Optimizing a nanobody against a rhodanese-like domain, one candidate at a time

A single tyrosine, exposed on a strand of the target, sat at the center of the starting interface, touched by three different side chains of the binder. The target was a rhodanese-like domain-containing protein from Lacticaseibacillus, and the binder was a nanobody, a single antibody domain that grips mainly through three loops, CDR1, CDR2 and CDR3. No laboratory measurement stands behind any of this: the structures and the outcomes alike are computed.

Target sequence: MTRRYKQYGGEIDGAQFEETMRKAQVIDLRESRDFHKSHVMGARNVPYSQFKEKIVGLRKDLPIYMYDMTGAVSLRAARRFQKAGFTQIYWLKNGFDQWSGKTKSDRH
Starting binder sequence: QVQLQESGGGLVQPGGSLRLSCAASGSLSSINLVGWYRQPPGKQREWVATIFNNGFIAYADSVKGRFAISRDNAKNTVYLQMNDLKPEDTAVYYCNAFKGLTPSWGQGTQVTVSS

Here is the predicted structure of the unmutated complex.
Amino acid sequence: MTRRYKQYGGEIDGAQFEETMRKAQVIDLRESRDFHKSHVMGARNVPYSQFKEKIVGLRKDLPIYMYDMTGAVSLRAARRFQKAGFTQIYWLKNGFDQWSGKTKSDRH
Amino acid sequence: QVQLQESGGGLVQPGGSLRLSCAASGSLSSINLVGWYRQPPGKQREWVATIFNNGFIAYADSVKGRFAISRDNAKNTVYLQMNDLKPEDTAVYYCNAFKGLTPSWGQGTQVTVSS
């Protein structure tokens, strides 16, 4: 049995994501333009196009809570996190498009 | 492969209590989190409570203060203690867990709170 199978995760709905995200590293997989317009409060931008470079420095002992726009790339990103040694990996059902929680904009 | 079986549902009067069990056929120590969900009649399945392997616990707002989730690793079982039950709690209750990145769901147990 390898560590890659002990603790993983999956798709969680918005209510669960919102209620538990405070204990996690919240990751926005969208491109920086979309992130700066509006993102989940407390999210860090890790564009999927820059995944390898941008995951440096993330803590492997804390859960990853990630989202994209619609959920379309989240499983693929989850597999990449798993291969990178992360063991607690969750993503937002239906992505940011359906998010009803708090948001932030980085526009000045 | 993890298999999940819910039990403990039934008919209860408003204000009553039930304890649901989610028994796993595989080891819970390899599972990061276990969640309880419910599907009320004619509605979409909704999240109720989650317990993480590291002991973190969270509840949906509608059940906070009334429901308590707990985990017994020796028995490979997660419990949902439901107190002060209301007609709105009537639903089929499901537990789920993830093996790797794939969800496993139990068959569900019916909880009916009859006024």

Residues are numbered sequentially along each chain as shown. The central tyrosine was target Tyr90. In the starting model it was met by binder Asn32 and Leu33 from CDR1 and Phe52 from CDR2. CDR3 covered a neighboring area: Phe98 lay against target Gly9 and Gly10, the backbone of Gly100 hydrogen-bonded to the backbone of Gly9, and Leu101 rested among Tyr8, Leu75, Ala78 and Arg79. On the other side, CDR2 and nearby framework residues faced a target helix bearing Gln16, Glu19, Thr20 and Lys23. Each candidate below altered one or two residues of the working design, meaning the best design so far.

1. The first candidate paired two CDR2 substitutions, Thr50Ile and Tyr59His. Binding was predicted to stay about the same, so the working design was unchanged. Thr50 had hydrogen-bonded to target Gln16; Ile50 lay against Tyr90 instead, as the binder shifted slightly. Residue 59 made only slight contact with Glu19 before and after. Greasy contact may have made up for the lost polar one, though the pair was not separated.

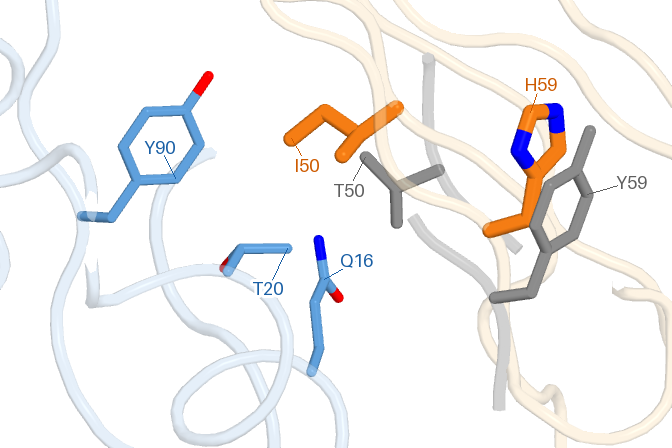
Thr50Ile and Tyr59His, with the old side chains gray, the new ones orange and target residues Gln16, Thr20 and Tyr90 blue. Here and below, any dashes link polar atoms that lie close in one sampled model; a bond that most other predictions lack is treated as absent in the text.

2. This candidate joined Leu33Asn in CDR1 to Gly100Arg in CDR3. Together they were predicted to weaken binding greatly, and neither was kept. Leu33 had rested on target Tyr90, while Gly100 had paired backbone to backbone with Gly9. The new complex could not be modelled reliably, so its contacts are unknown. A polar side chain at 33 and a bulky, charged one at 100 both plausibly disturbed a close fit, but their shares cannot be divided.

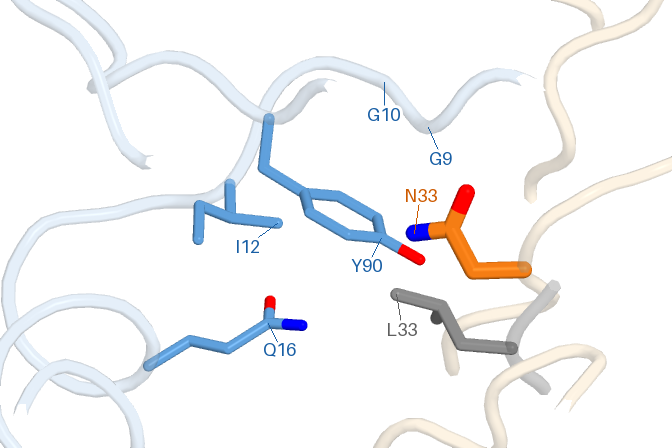
Leu33Asn in CDR1, shown with target residues Gly9, Gly10, Ile12, Gln16 and Tyr90.

3. Here a single CDR1 substitution, Ser30Asp, was made. It was predicted to improve binding, and it was carried forward. The residue itself gained little: Ser30 had brushed target Tyr5 and Gln7, and Asp30 brushed only Tyr5. Elsewhere, binder Phe98 now also reached Glu11 and Trp91, and Asn32 exchanged its hydrogen bond to Tyr90 for one to the backbone of Gly9. The negative charge may have suited the basic residues of the target's first segment, such as Arg3 and Lys6, though no direct contact proves it.

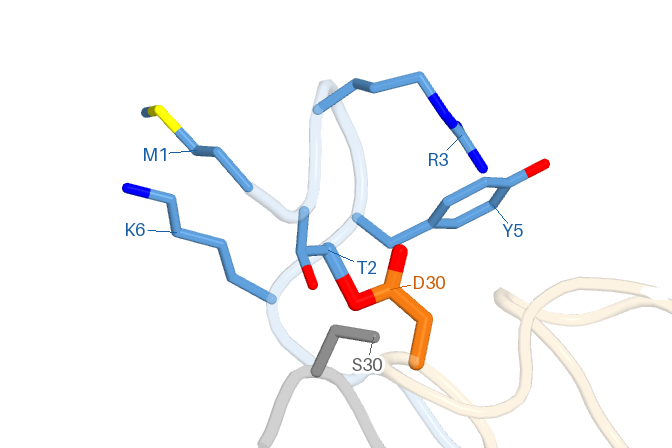
Ser30Asp in CDR1, near target residues Met1, Thr2, Arg3, Tyr5 and Lys6.

4. Asp30Met in CDR1 and Leu101Tyr in CDR3 were tried together. The pair was predicted to impair binding severely, and the working design kept Asp30 and Leu101. Leu101 had nestled among target Tyr8, Ala78, Arg79 and Trp91; Tyr101 kept the last three and added Leu75 and Gln82, but lost Tyr8. The binder shifted, and Asn32 lost its bond to Gly9. The larger ring may have been too big for the space, but Met30 gave up the acidic charge at the same time.

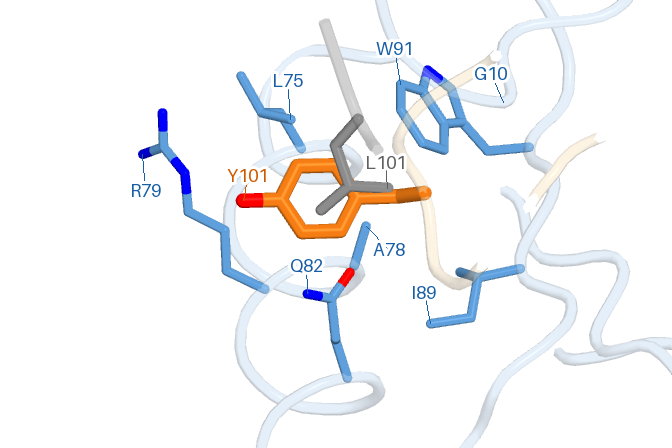
Leu101Tyr in CDR3, with target residues Gly10, Leu75, Ala78, Arg79, Gln82, Ile89 and Trp91.

5. Ser29Asn in CDR1 came with Phe98Tyr in CDR3. This candidate was predicted to weaken binding, and it was set aside. Residue 29 had no lasting contact with the target in either form. Phe98 had touched Gly9, Gly10, Glu11 and Trp91, and Tyr98 held all but Glu11. The added hydroxyl may have fitted poorly in a spot that had held a purely greasy ring, yet the contacts changed too little to settle the matter.

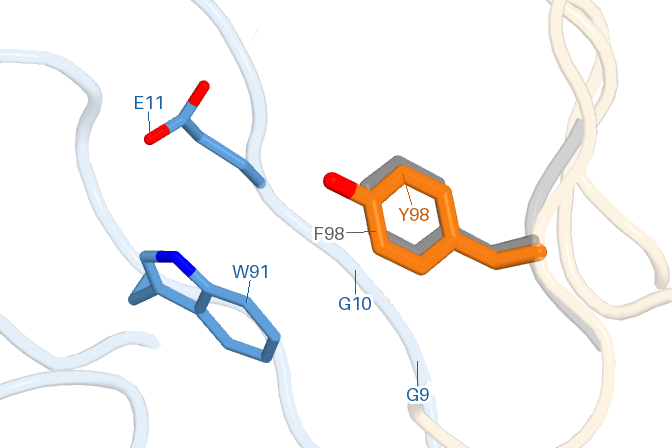
Phe98Tyr in CDR3, with target residues Gly9, Gly10, Glu11 and Trp91.

6. The next candidate carried Asp30Glu in CDR1 and Leu101Ile in CDR3, two conservative substitutions. Even so, it was predicted to impair binding severely, and it was dropped. Asp30 had only grazed target Tyr5, whereas Leu101 had filled the space by Tyr8, Ala78, Arg79 and Trp91. No dependable model of the new complex emerged. Glu preserved the charge, so the altered shape at 101 is one suspect, though not an isolated one.

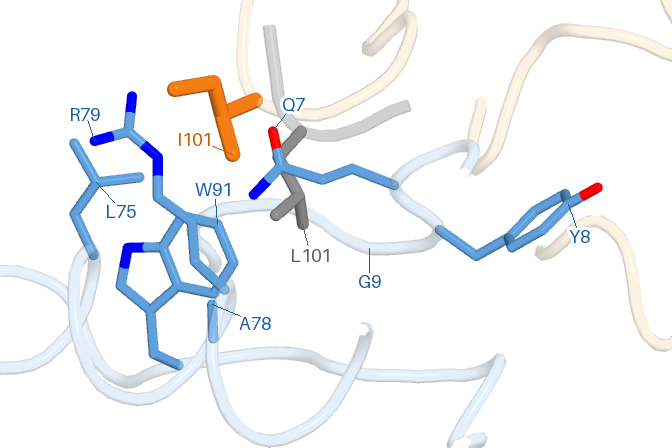
Leu101Ile in CDR3, with target residues Gln7, Tyr8, Gly9, Leu75, Ala78, Arg79 and Trp91.

7. Asn54Asp in CDR2 was combined with Phe98Tyr in CDR3. The combination was predicted to weaken binding greatly, leaving the working design as it was. The binder settled in a different position altogether. Asp54, where Asn54 had only grazed target Gln88, formed a salt bridge with Arg76. Tyr98 left Gly9, Gly10, Glu11 and Trp91 to hydrogen-bond with Thr70 and rest on Thr70, Ala72 and Val73. These new polar contacts apparently did not repay the loss of the original interface.

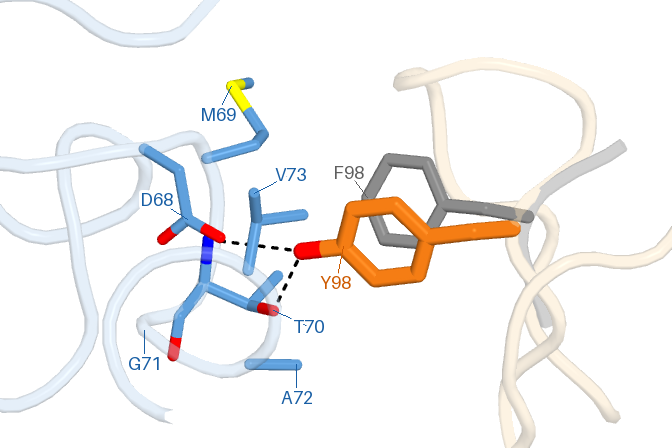
Phe98Tyr in CDR3, with the old binder laid onto the new pose, near target residues Asp68, Met69, Thr70, Gly71, Ala72 and Val73.

8. Phe98Leu, in CDR3, was then tested alone. It was predicted to impair binding severely, so Phe98 stayed. The phenylalanine had lain across target Gly9 and Gly10 and reached Glu11 and Trp91. With leucine, no trustworthy placement was found. Because nothing else changed, the predicted loss belongs to this substitution; leucine is greasy too, which suggests that the flat aromatic ring mattered here.

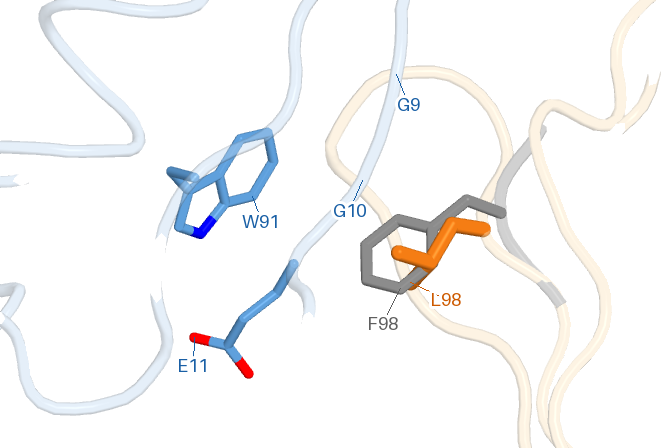
Phe98Leu in CDR3, with the variant laid onto the earlier design's pose, beside target residues Gly9, Gly10, Glu11 and Trp91.

9. Another single CDR3 substitution followed, Leu101Pro. It was predicted to weaken binding greatly, and Leu101 was retained. That leucine had contacted target Tyr8, Ala78, Arg79 and Trp91, and the proline version gave no reliable model to compare. Proline has a smaller side chain and stiffens the backbone, so it probably could not fill the same space or let the loop keep its shape.

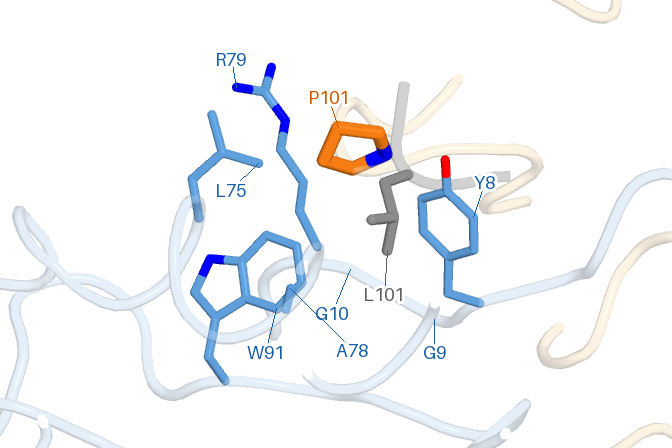
Leu101Pro in CDR3, with target residues Tyr8, Gly9, Gly10, Leu75, Ala78, Arg79 and Trp91.

10. This candidate returned CDR1 residue 30 to its original form, Asp30Ser, and added Phe98Leu in CDR3. It was predicted to impair binding severely, and the working design stood. Asp30 had just touched target Tyr5, while Phe98 had covered Gly9, Gly10, Glu11 and Trp91. The new arrangement could not be resolved with confidence. Phe98Leu was predicted to be as damaging by itself, so this result says little about serine at 30.

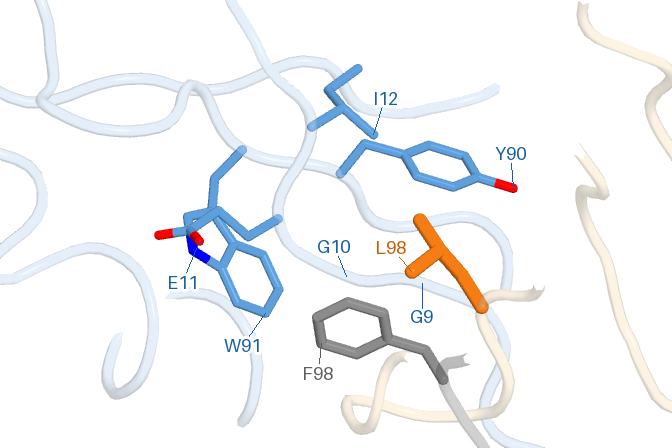
Phe98Leu in CDR3, with target residues Gly9, Gly10, Glu11, Ile12, Tyr90 and Trp91.

11. Asn32Ser in CDR1 and Leu101Asn in CDR3 were made together. Binding was predicted to weaken greatly, and neither substitution was adopted. Asn32 had sat against target Gln7, Tyr8 and Gly9 and hydrogen-bonded to the backbone of Gly9; Leu101 had met Tyr8, Ala78, Arg79 and Trp91. The model gave no clear replacement for these contacts. A polar side chain at 101 probably suited its largely greasy surroundings badly, but the shorter serine may also have contributed.

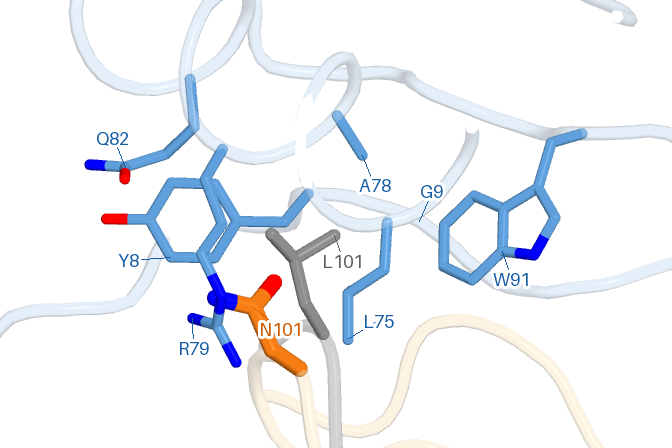
Leu101Asn in CDR3, with the variant laid onto the earlier design's pose, by target residues Tyr8, Gly9, Leu75, Ala78, Arg79, Gln82 and Trp91.

12. Asn32Val in CDR1 was paired with Phe56Asp in CDR2. Predicted binding was essentially unchanged, and the working design was not replaced. Val32 lost the hydrogen bond to Gly9 but kept Gln7, Tyr8 and Gly9 as neighbors and added target Tyr90. Phe56 had leaned on Lys23, which Asp56 only grazed despite its opposite charge. Greasy contact with Tyr90 may have offset the polar loss, although the two effects were not separated.

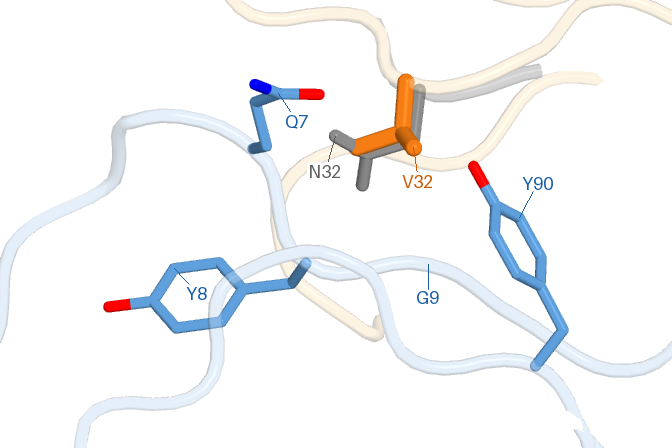
Asn32Val in CDR1, with target residues Gln7, Tyr8, Gly9 and Tyr90.

13. Phe56Trp in CDR2 accompanied Phe98Leu in CDR3. The pair was predicted to impair binding severely, and it went no further. Trp56 kept Lys23 and gained target Pro63. Leu98 held on to Gly9 and Gly10 but traded Glu11 and Trp91 for Tyr90, while the binder shifted and Asn32 lost its bond to Gly9. The wider contact at 56 evidently did not rescue the pair, in keeping with the harm predicted for Phe98Leu alone.

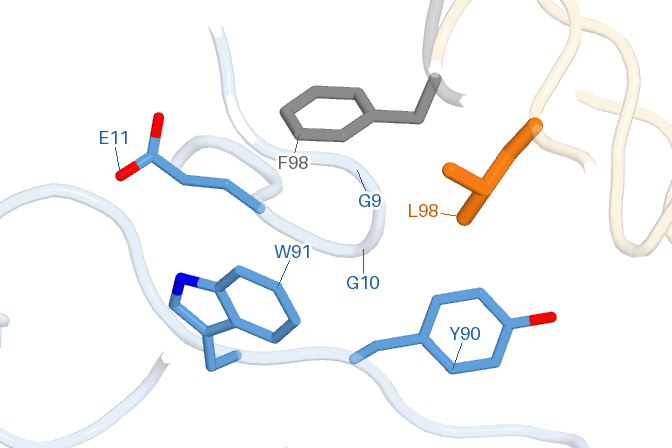
Phe98Leu in CDR3, with target residues Gly9, Gly10, Glu11, Tyr90 and Trp91.

14. Asn32Trp, in CDR1, was tried singly. It was predicted to weaken binding, so Asn32 remained. Asparagine had been among target Gln7, Tyr8 and Gly9; tryptophan lay against Pro63, Gln88 and Tyr90, with its backbone hydrogen-bonded to Gln7. The binder shifted, gaining some contacts with the target helix and losing others, including that between Phe52 and Tyr90. The likely difficulty was size, since so large a side chain could not simply take asparagine's place.

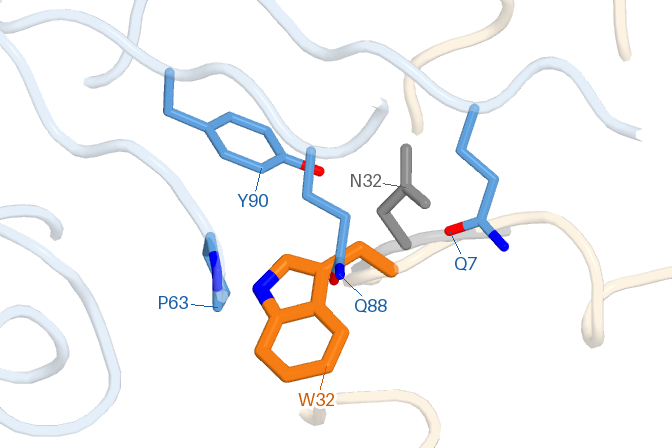
Asn32Trp in CDR1, with the old binder laid onto the new pose, near target residues Gln7, Pro63, Gln88 and Tyr90.

15. The same CDR1 position received Asn32Asp, again alone. This was predicted to impair binding severely, and it was rejected. The side chains are nearly equal in size, but asparagine is neutral and aspartate is negatively charged. Asn32 had bonded to the backbone of target Gly9 and touched Gln7 and Tyr8, and no dependable model showed what replaced this. Charge is the plain difference, and probably an unwelcome one beside these uncharged neighbors.

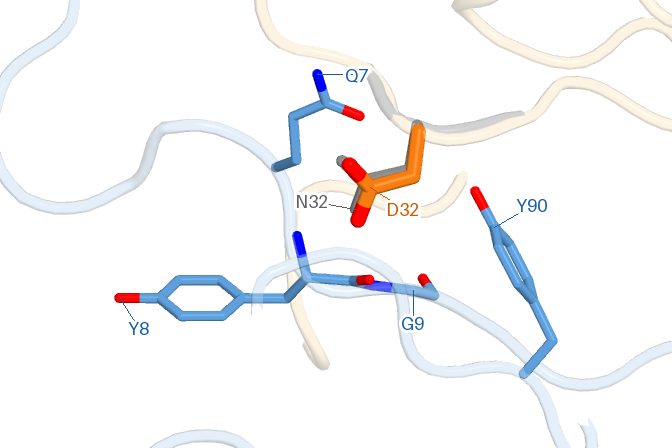
Asn32Asp in CDR1, with the variant laid onto the earlier design's pose, beside target residues Gln7, Tyr8, Gly9 and Tyr90.

16. Phe52Leu in CDR2 was joined to Lys99Gln in CDR3. Together they were predicted to strengthen binding, and both entered the working design. Leu52 rested on target Tyr90 just as Phe52 had, and residue 99 had no lasting contact either way. Hydrogen bonds from Asn32 to Gly9 and from Thr50 to Gln16 were even lost. The contacts therefore do not explain the gain, nor do they show which substitution produced it.

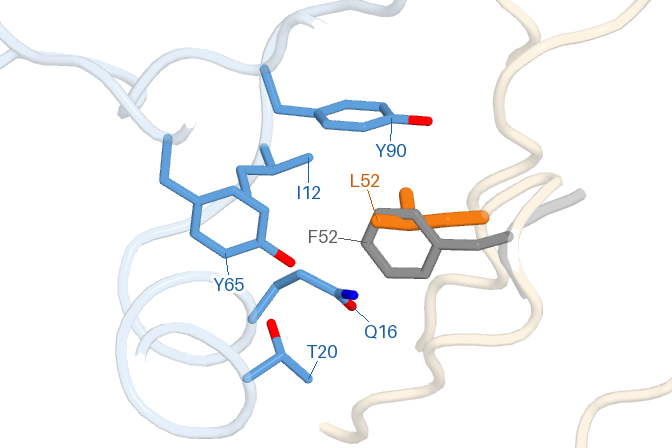
Phe52Leu in CDR2, with target residues Ile12, Gln16, Thr20, Tyr65 and Tyr90.

17. Leu33Thr in CDR1 came with Phe56Glu in CDR2. The pair was predicted to weaken binding greatly, and the working design was kept. Leu33 had rested on target Gly10 and Tyr90, and Phe56 on Thr20 and Lys23. No convincing model of the new complex was obtained. Losing a greasy side chain next to Tyr90 may have been costly, but the change at 56 cannot be excluded.

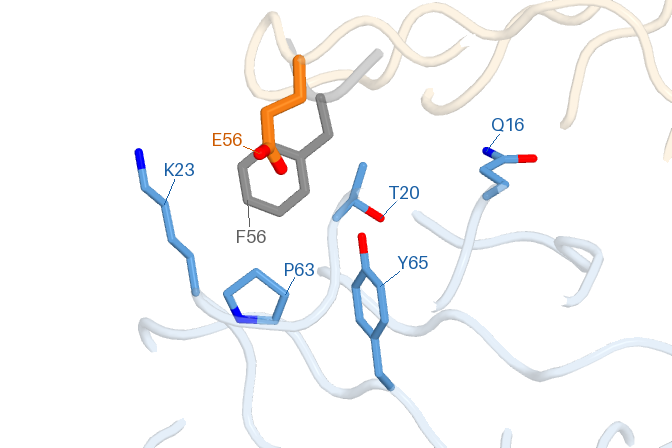
Phe56Glu in CDR2, with target residues Gln16, Thr20, Lys23, Pro63 and Tyr65.

18. Phe98Leu and Leu101Pro, both in CDR3, were combined. They were predicted to impair binding severely, and neither was taken up. Phe98 had covered target Gly9, Gly10, Glu11 and Trp91, and Leu101 had met Tyr8, Gly9, Ala78, Arg79 and Trp91. Again the modelled complex was too uncertain to read. Each substitution had been predicted to be very harmful alone, so the result fits the loss of two neighboring greasy anchors.

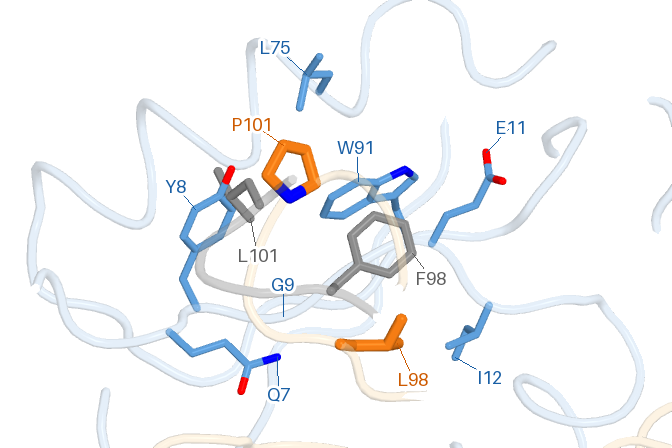
Phe98Leu and Leu101Pro in CDR3, with target residues Gln7, Tyr8, Gly9, Glu11, Ile12, Leu75 and Trp91.

The best design overall was the one reached at candidate 16, carrying Ser30Asp, Phe52Leu and Lys99Gln. It was predicted to bind far more strongly than the start, with moderate confidence in its modelled interface.

Final binder sequence: QVQLQESGGGLVQPGGSLRLSCAASGSLSDINLVGWYRQPPGKQREWVATILNNGFIAYADSVKGRFAISRDNAKNTVYLQMNDLKPEDTAVYYCNAFQGLTPSWGQGTQVTVSS

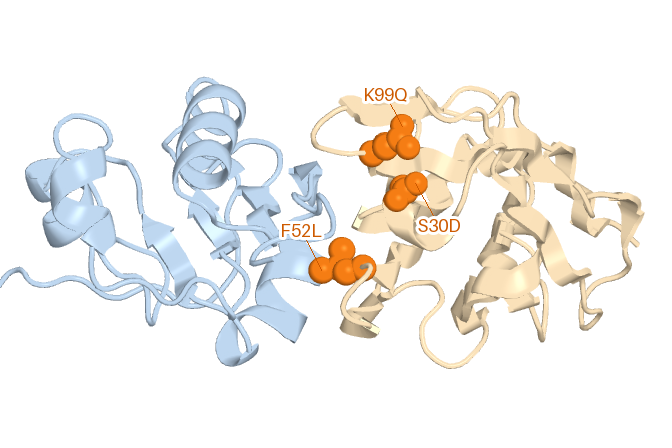
The whole final complex, with the target pale blue, the binder pale orange and the side chains that differ from the start as orange spheres.

What this target wants, as far as the predictions show, is a greasy CDR3 anchor on its glycine-rich strand and the residues around it. They favor phenylalanine at binder position 98, against target Gly9, Gly10, Glu11 and Trp91. Leucine there was predicted to be very harmful even alone; tyrosine fared badly too, but only in pairs. They also favor leucine at 101, beside Tyr8, Ala78, Arg79 and Trp91. Proline failed alone in the predictions, while tyrosine, isoleucine and asparagine did so only alongside other substitutions. Gly100, paired with the backbone of Gly9, is best left small, though arginine was tried only together with Leu33Asn.

In CDR1, a modest, uncharged side chain suits position 32. Asparagine served well, and valine was tolerated in a pair; aspartate and tryptophan were predicted to hurt on their own. Leucine at 33, against Gly10 and Tyr90, looks worth keeping, though its polar replacements were never tested alone. Aspartate at 30 was favored by itself, perhaps through charge.

CDR2 seems more forgiving. Leucine at 52 can meet Tyr90, but its predicted benefit cannot be separated from that of glutamine at 99. Isoleucine at 50 and aspartate at 56 each appeared in a pair with no predicted change. Above all, the predictions advise against trading the greasy side chains at 98 and 101 for new contacts elsewhere.